# Reading a minibinder interface through its mutants

The target is an SCP domain-containing protein from Alphaproteobacteria.

Target sequence: MTPPQDSRPSASVEVRLLDAHNAERRRVGAPPLVWSADLEVEARVWARELMATRRFAHDPRPHGHGENLWTGWGDRVWTPEEMVEDWTRQRTDYRPGVFPNVSRTGNWTAVGHYTQLIWSGTTHVGCAIEAREGQQLLACRYSPPGNVDGRRP

Starting binder sequence: MKERVFRKFRELGGSTLEVTATFDDDGRMTAYVLFSAAGRKKPAVDFEELLKAARELMEEIEEEYREFR

Structure prediction before any mutation:
């Protein structure tokens, strides 16, 4: 027996991250992502590495997967939805086109989190949030990777 | 009294660092620092570099707060 939707406990971090991705993908007509436990493990390993070494950098060996990163710190706790919204608000500079010509200002790095998030060829996502000493760090991995030169998001 | 909100931005490593600070009626500051990187061959940014830049922005905000008061 499944519990009623409106009486369920609060959604897990994973469900909230997936739903935030899929809300924007639905808005733009992209197929929904499916959660991948394997990508989640990859993301958690890298997020923990970044926290342990006090670095913020993309994994140099991402196993051919895409990656979005987010970090913040201060006297507050960010929700999964707030973290993903920092990526989706990049849509204001997004111009549909052939990657990397997808920014109205000519700089794809201004929209690169967004284009990965909505990338129609990407089918799976896995993410992890790590927190330490007032810092939160989100890593997401995507398969197949987005942001491929010569392809459309 | 009213809360005052200040926001400043800095380009760092091809991405944008954002600091948001709120001051309460007693002048106490609460600040949040955000930084994001999009996946591709971008230079790494050390956390110490992030912290230094964030501290510089917070100092700028504190100066603006004193002038605003």
């Amino acid at each position: 027996m499944t519990p009623p939707q409106d009486s369920r406990p609060s959604a897990s971090v994973e469900v909230r991250l997936l739903d935030a991705h899929n809300a924007e993908r639905r808005r733009v007509g992209a197929p929904p992502l499916v959660w991948s436990a394997d990508l989640e493990v990859e993301a958690r390993v890298w997020a923990r590495e970044l926290m342990a070494t006090r670095r913020f950098a993309h994994d140099p060996r991402p196993h051919g997967h895409g990656e979005n990163l987010w970090t913040g710190w201060g006297d507050r706790v960010w929700t999964p939805e707030e973290m993903v919204e920092d990526w989706t608000r990049q849509r204001t500079d997004y111009r549909p086109g052939v990657f990397p010509n997808v920014s109205r200002t000519g700089n794809w790095t201004a929209v690169g989190h967004y284009t990965q998030l909505i990338w129609s060829g990407t089918t799976h996502v896995g993410c992890a949030i790590e927190a330490r000493e007032g810092q939160q760090l989100l890593a997401c991995r995507y398969s197949p990777p987005g942001n491929v030169d010569g392809r459309r998001p | 009294m009213k809360e005052r909100v200040f926001r400043k931005f800095r380009e760092l490593g091809g991405s944008t660092l954002e600091v948001t600070a709120t001051f309460d009626d007693d002048g106490r500051m609460t600040a949040y620092v955000l930084f994001s990187a999009a996946g591709r061959k971008k230079p790494a940014v050390d956390f110490e570099e992030l912290l230094k830049a964030a501290r510089e922005l917070m100092e700028e905000i504190e100066e603006e707060y004193r002038e605003f008061r």

All structures and outcomes here come from computer prediction, and none is measured in an experiment.

## F47M

Binder F47, in the first helix, has no dependable contacts because the starting design has no reliably placed pose. What happens if flexible methionine replaces its ring?

The replacement is predicted to be neutral. The pose remains uncertain, and the starting design stays the best so far.

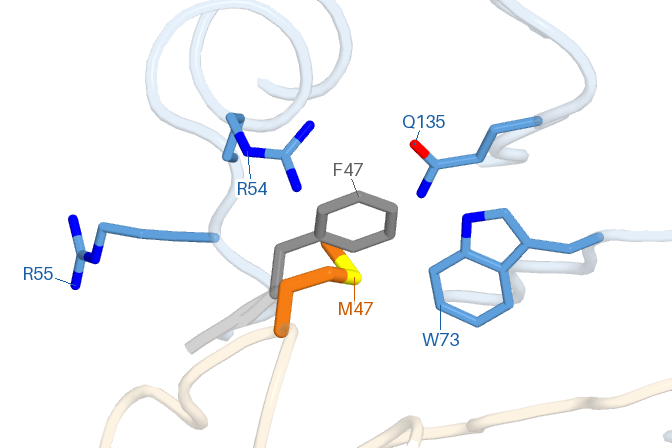
F47M near target R54, R55, W73 and Q135, with the old side chain gray, the new one orange and target residues blue. Each close-up shows one of several predicted models, with close polar atoms joined by dashes; the text counts only contacts that most of the models share.

## F47E

What if the same binder phenylalanine, with no established partner, becomes negatively charged glutamate?

The score is about level, so F47 stays. E47 does lie against target R54, forming a salt bridge and a hydrogen bond between the backbones, but these contacts bring no overall gain.

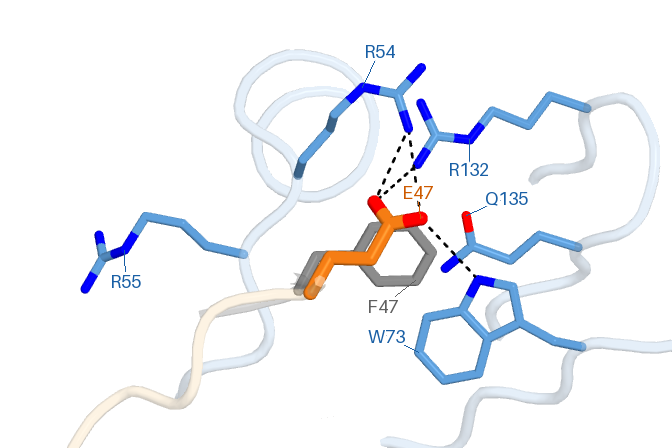
F47E with target R54, R55, W73, R132 and Q135.

## F35W

Binder F35, in the third strand, also lacks known contacts. How does the larger ring system of tryptophan fare here?

This mutant is inferior by the score and is dropped. Its pose is uncertain too, so no contact explains the decline.

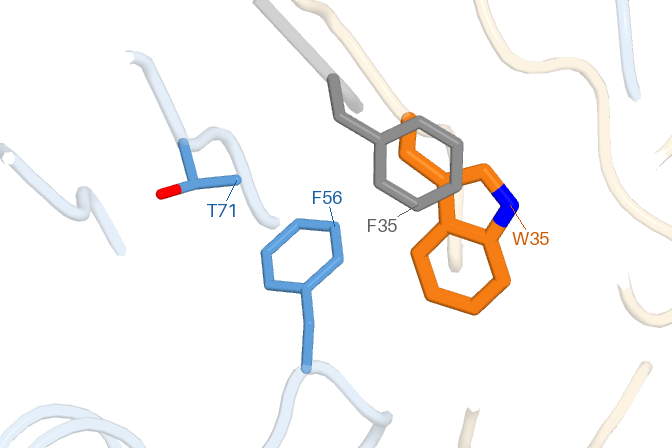
F35W with target F56 and T71.

## Y32N, L34V and S36N

These alternating residues of the binder's third strand have no settled partners. What comes of putting asparagines at 32 and 36 and valine at 34?

Predicted affinity is essentially unchanged, and none of the three is kept. No reliable pose emerges to show their separate effects.

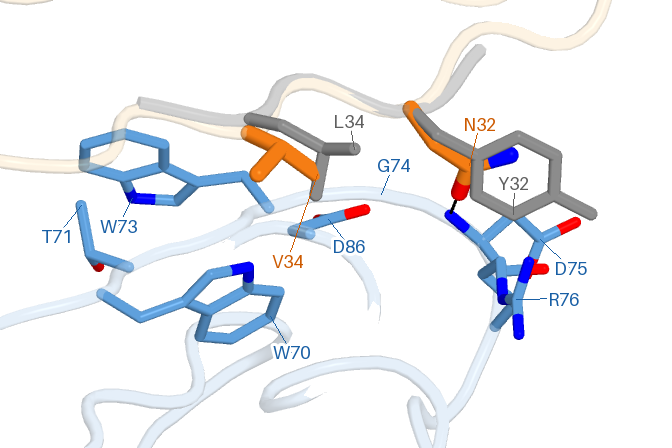
L34V and Y32N with target W70, T71, W73, G74, D75, R76 and D86.

## F47Y

Tyrosine keeps the ring of binder F47, whose contacts are still undefined, and adds a hydroxyl. Does that matter?

The prediction is neutral, and the starting design stands. The binder still has no clear position on the target.

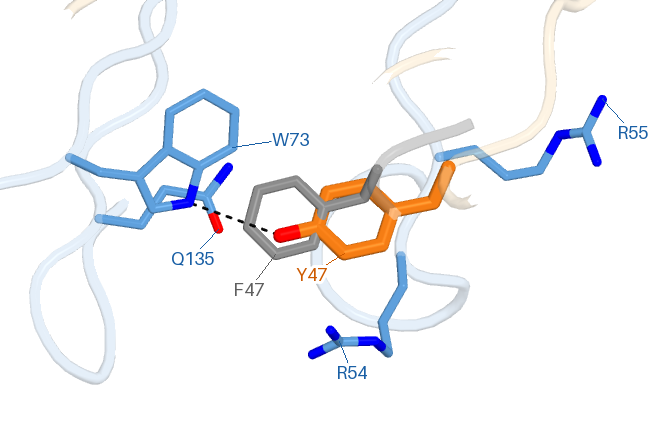
F47Y with target R54, R55, W73 and Q135.

## Y32W

Binder Y32 has no assigned contact in the starting design. What does tryptophan's broader surface do on this strand?

The mutant scores about the same and is set aside. Its placement is too uncertain to interpret.

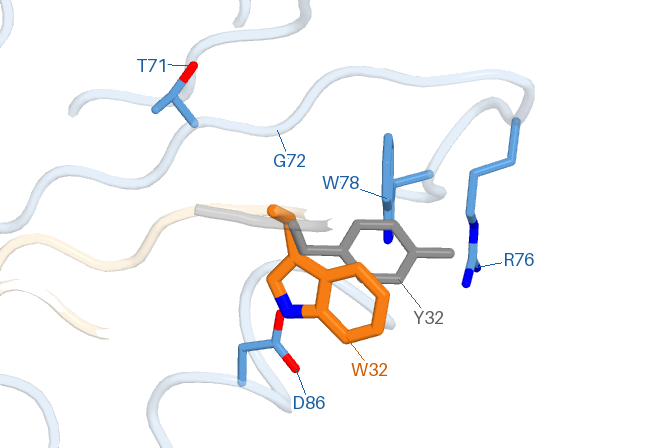
Y32W with target T71, G72, R76, W78 and D86, the old binder overlaid on the new pose.

## V33A, A37L and L50M

This mutant shrinks binder V33 in the third strand, enlarges A37 in the following loop and puts methionine at helix position 50. None of the old residues has dependable contacts. What is the combined effect?

The set is predicted to be beneficial and becomes the best design so far, now with a defined pose. A33 rests on target W73, and their backbones hydrogen-bond. L37 lies against target F56, A57 and H58, and its backbone bonds to target H113. M50 contacts target F56 and W73.

A small residue may let the strand approach closely while the longer nonpolar side chains cover aromatic surface. Because the replacements arrive together, none can take the credit alone.

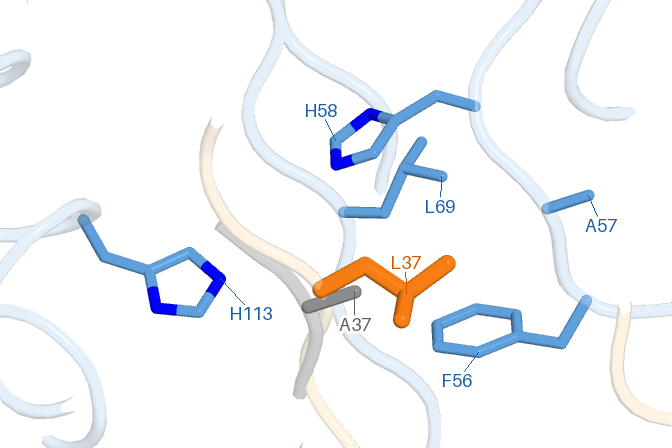
A37L with target F56, A57, H58, L69 and H113.

## F35Y

Binder F35 now sits against target F56 and shares a backbone hydrogen bond with target T71. What does adding a hydroxyl do?

No appreciable change in affinity is expected, and F35 stays. Y35 keeps both interactions, suggesting that the ring and backbone do the work.

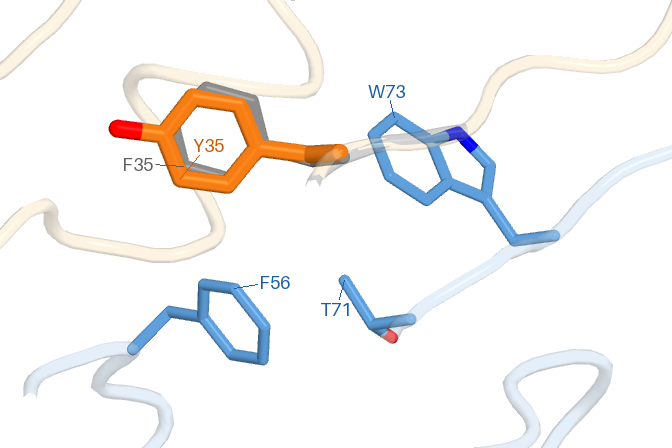
F35Y with target F56, T71 and W73.

## F35G, S36G and M50R

Binder F35 and M50 both contact target F56, and M50 also reaches target W73. Binder S36 only grazes target F56, L69, W70, W87 and H113. How do two strand glycines and a helix arginine compare?

They are predicted to be strongly deleterious and are discarded. The binder loses its defined pose. Glycines may loosen the strand and remove packing, while arginine brings charge to a nonpolar patch, but their shares of the loss cannot be separated.

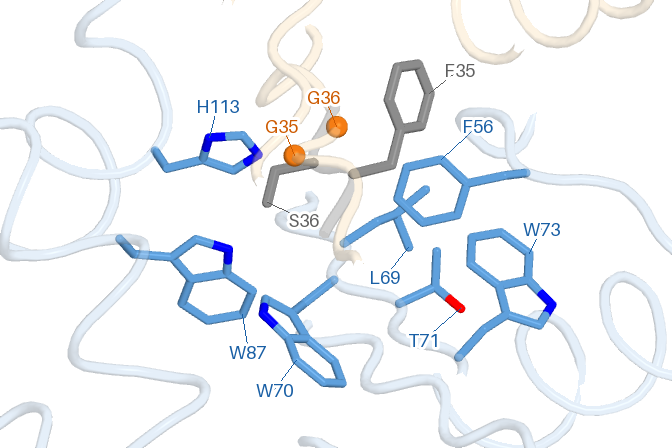
F35G and S36G with target F56, L69, W70, T71, W73, W87 and H113.

## G39P

Binder G39, in the loop after the third strand, brushes target H58 and W108. What happens when proline stiffens this spot?

The replacement is expected to reduce affinity, so glycine remains. P39 makes no consistent target contact. The loop may need a backbone shape that glycine adopts easily and proline cannot.

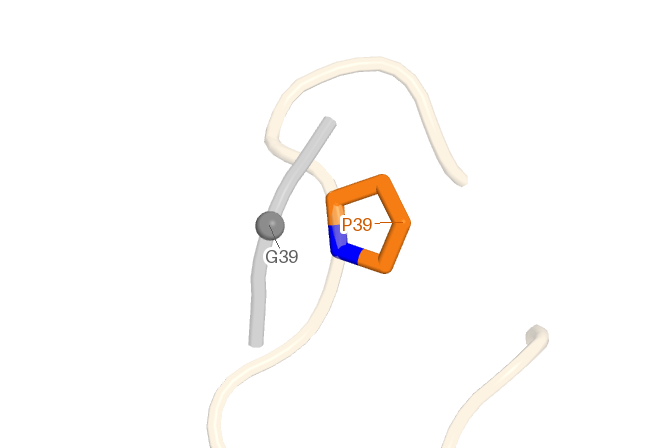
G39P, with the old binder overlaid on the new pose and no target residue near enough to draw.

## L34K

Binder L34, on the third strand, lies against target W70 and W78. What follows from exchanging it for positively charged lysine?

This mutant is superior by the score, and K34 joins the best design so far. It keeps contact with target W70 and forms a salt bridge with target D86, while binder K42 gains contact with target T109. Lysine probably suits the site because its hydrocarbon stem can cover a ring while its tip reaches an acid. That appears to outweigh the nearby positive charge of target R89.

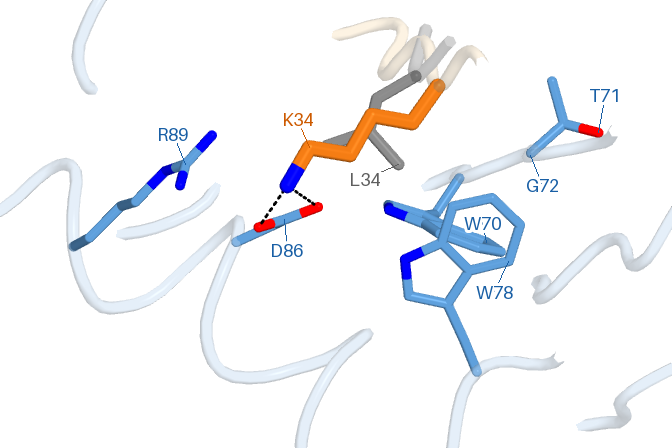
L34K with target W70, T71, G72, W78, D86 and R89.

## R40G

Binder loop residue R40 makes only glancing contact with target H58. What is the effect of removing its side chain?

The prediction is deleterious, and R40 is retained. G40 merely skims target W108, the pose shifts, and binder T30 loses contact with target D75. Arginine may help position the binder in a way its sparse contacts do not show.

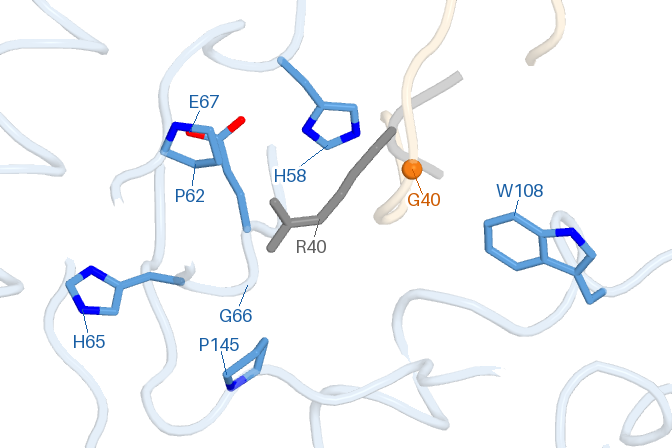
R40G with target H58, P62, H65, G66, E67, W108 and P145.

## G39N

In the best design so far, the backbone of binder G39 hydrogen-bonds to target H58. How does a small polar asparagine fare in this loop?

Affinity is expected to fall, so the replacement is not kept. N39 touches target T109, but the H58 bond disappears, as does binder K42's contact with T109. Together with the proline result, this suggests that the loop benefits from glycine's small size and backbone freedom.

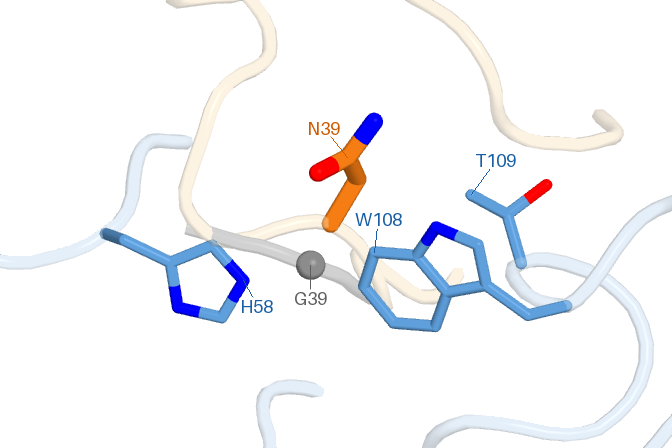
G39N with target H58, W108 and T109.

## A31N, A33M and L37I

On the binder's third strand, A31 hydrogen-bonds through its backbone to target D75, and A33 both bonds to and rests on target W73. Loop residue L37 contacts target F56, A57, H58 and L69, with backbone bonds to H58, L69 and H113. What if both alanines grow and leucine becomes isoleucine?

The combination is inferior by the score and is rejected. N31 and M33 preserve the old contacts, but I37 loses both its packing and its bond with target L69. Binder T30 and Y32 also lose contact with target D75 and G74, respectively. Added bulk or altered branching may disturb the strand's fit, though no single replacement can be blamed.

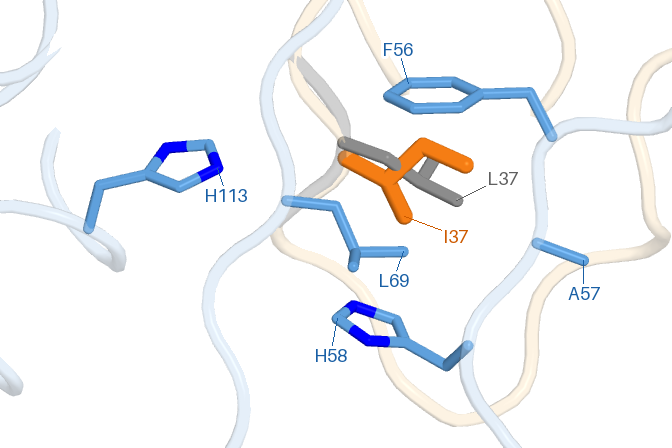
L37I with target F56, A57, H58, L69 and H113.

## F47D

Binder F47 now lies against target R54, W73 and Q135, with a backbone hydrogen bond to R54. What does short, acidic aspartate do here?

A large drop in affinity is predicted, and F47 stays. D47 keeps the R54 interactions and gains a salt bridge with target R132, but leaves W73 and Q135. Binder L17 also loses target W73, while binder T30 and A31 lose contacts with target D75.

The salt bridge apparently cannot make up for the ring's packing. Glutamate, methionine and tyrosine may have been neutral earlier because the starting design had no settled interface to lose.

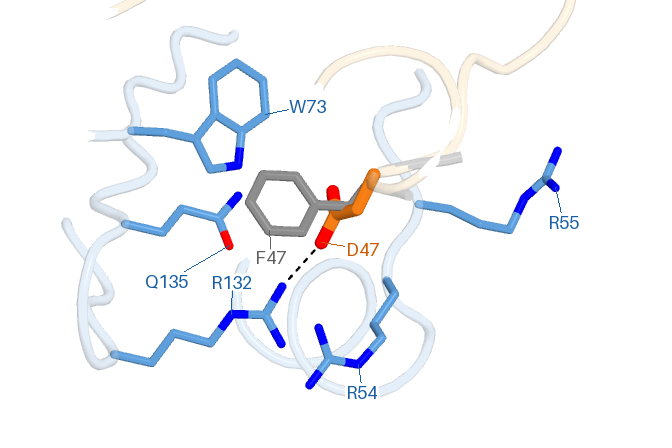
F47D with target R54, R55, W73, R132 and Q135.

## A38H

Binder loop residue A38 lightly touches target H58, T109 and H113. What changes with histidine's polar ring?

The predicted effect is neutral, so alanine stays. H38 lies against target T109 and H113 and hydrogen-bonds to the T109 backbone, but binder K42 loses its T109 contact. The gain and loss may cancel.

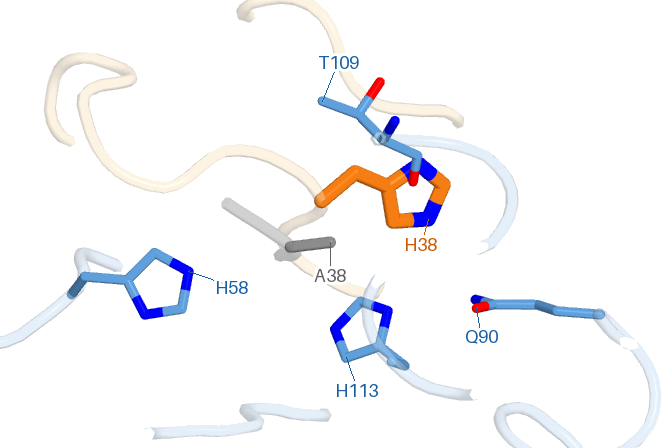
A38H with target H58, Q90, T109 and H113.

## A44R

Binder A44, in the loop before the first helix, sits at the fringe of target R55, F56 and A57. How does a long, positive arginine fare?

It is predicted to be deleterious and is not carried forward. R44 contacts target A57 but brings its charge close to target R55. Repulsion between the two arginines is a likely cause.

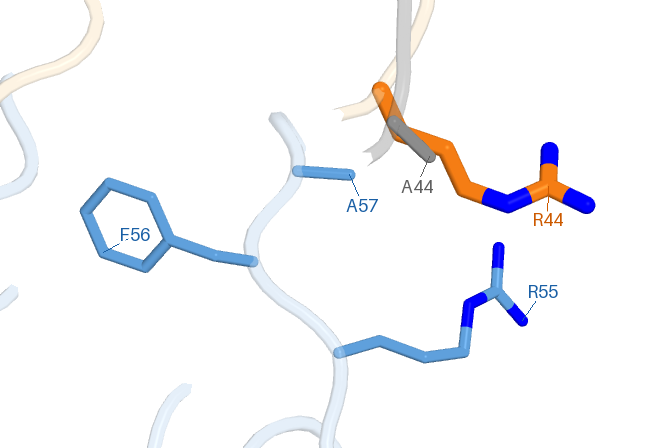
A44R with target R55, F56 and A57.

## L51F

Binder L51, in the first helix, rests against target W73. What happens when an aromatic ring takes its place?

L51F is expected to enhance affinity greatly, giving a new best design so far. F51 contacts target Q135 as well as W73. Binder F47 gives up W73 and gains target M51, R55 and F56. The larger ring probably covers W73 well and lets F47 settle on neighboring surface, broadening the helix's footprint.

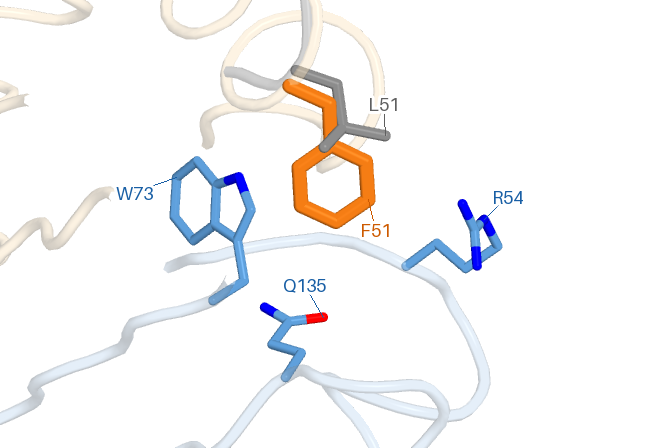
L51F with target R54, W73 and Q135.

## The resulting design

The overall best design carries V33A, L34K, A37L, L50M and L51F. It is far superior to the start by the score, and its interface is predicted with confidence.

Final binder sequence: MKERVFRKFRELGGSTLEVTATFDDDGRMTAYAKFSLAGRKKPAVDFEEMFKAARELMEEIEEEYREFR

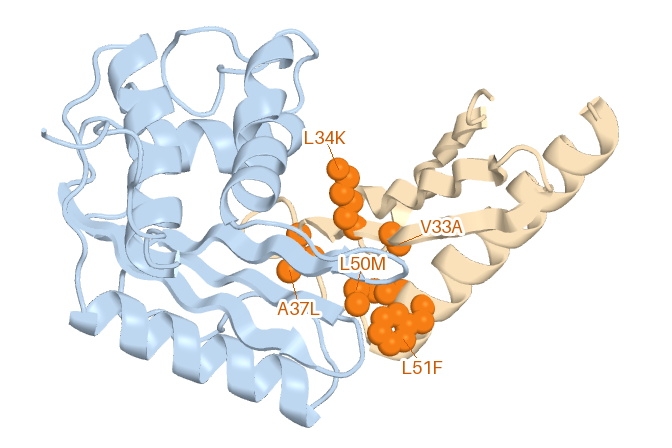
The whole final complex, with the target pale blue, the binder pale orange and side chains that differ from the start as orange spheres.

## What this target wants from a binder

The predictions favor a binder strand whose backbone pairs with the target: binder positions 31, 33 and 35 bond to target D75, W73 and T71. Alanines fit at 31 and 33, although they are never tested singly. Position 35 accepts phenylalanine or tyrosine against target F56, and position 34 favors lysine, which reaches target D86 across W70 and W78.

They also favor broad nonpolar cover for target F56 and W73. Binder F47, M50 and F51 supply it from the helix, helped by L17, L37 and A54, with the strongest single-replacement evidence for the rings at 47 and 51. In the binder's loop, G39 and R40 are worth keeping: in the final model, G39 bonds to target H58, and R40 contacts target W108 and forms a salt bridge with target D149.

The predictions disfavor aspartate at binder position 47, arginine at 44 beside target R55, proline or asparagine at 39, and glycine at 40. Tryptophan at 35 also fares poorly, though only in a design with no settled pose. The combination of strand glycines with arginine at 50 is best avoided, as is enlarging both strand alanines alongside isoleucine at 37. Here a new salt bridge appears to help only when the packing and backbone bonds around it largely survive.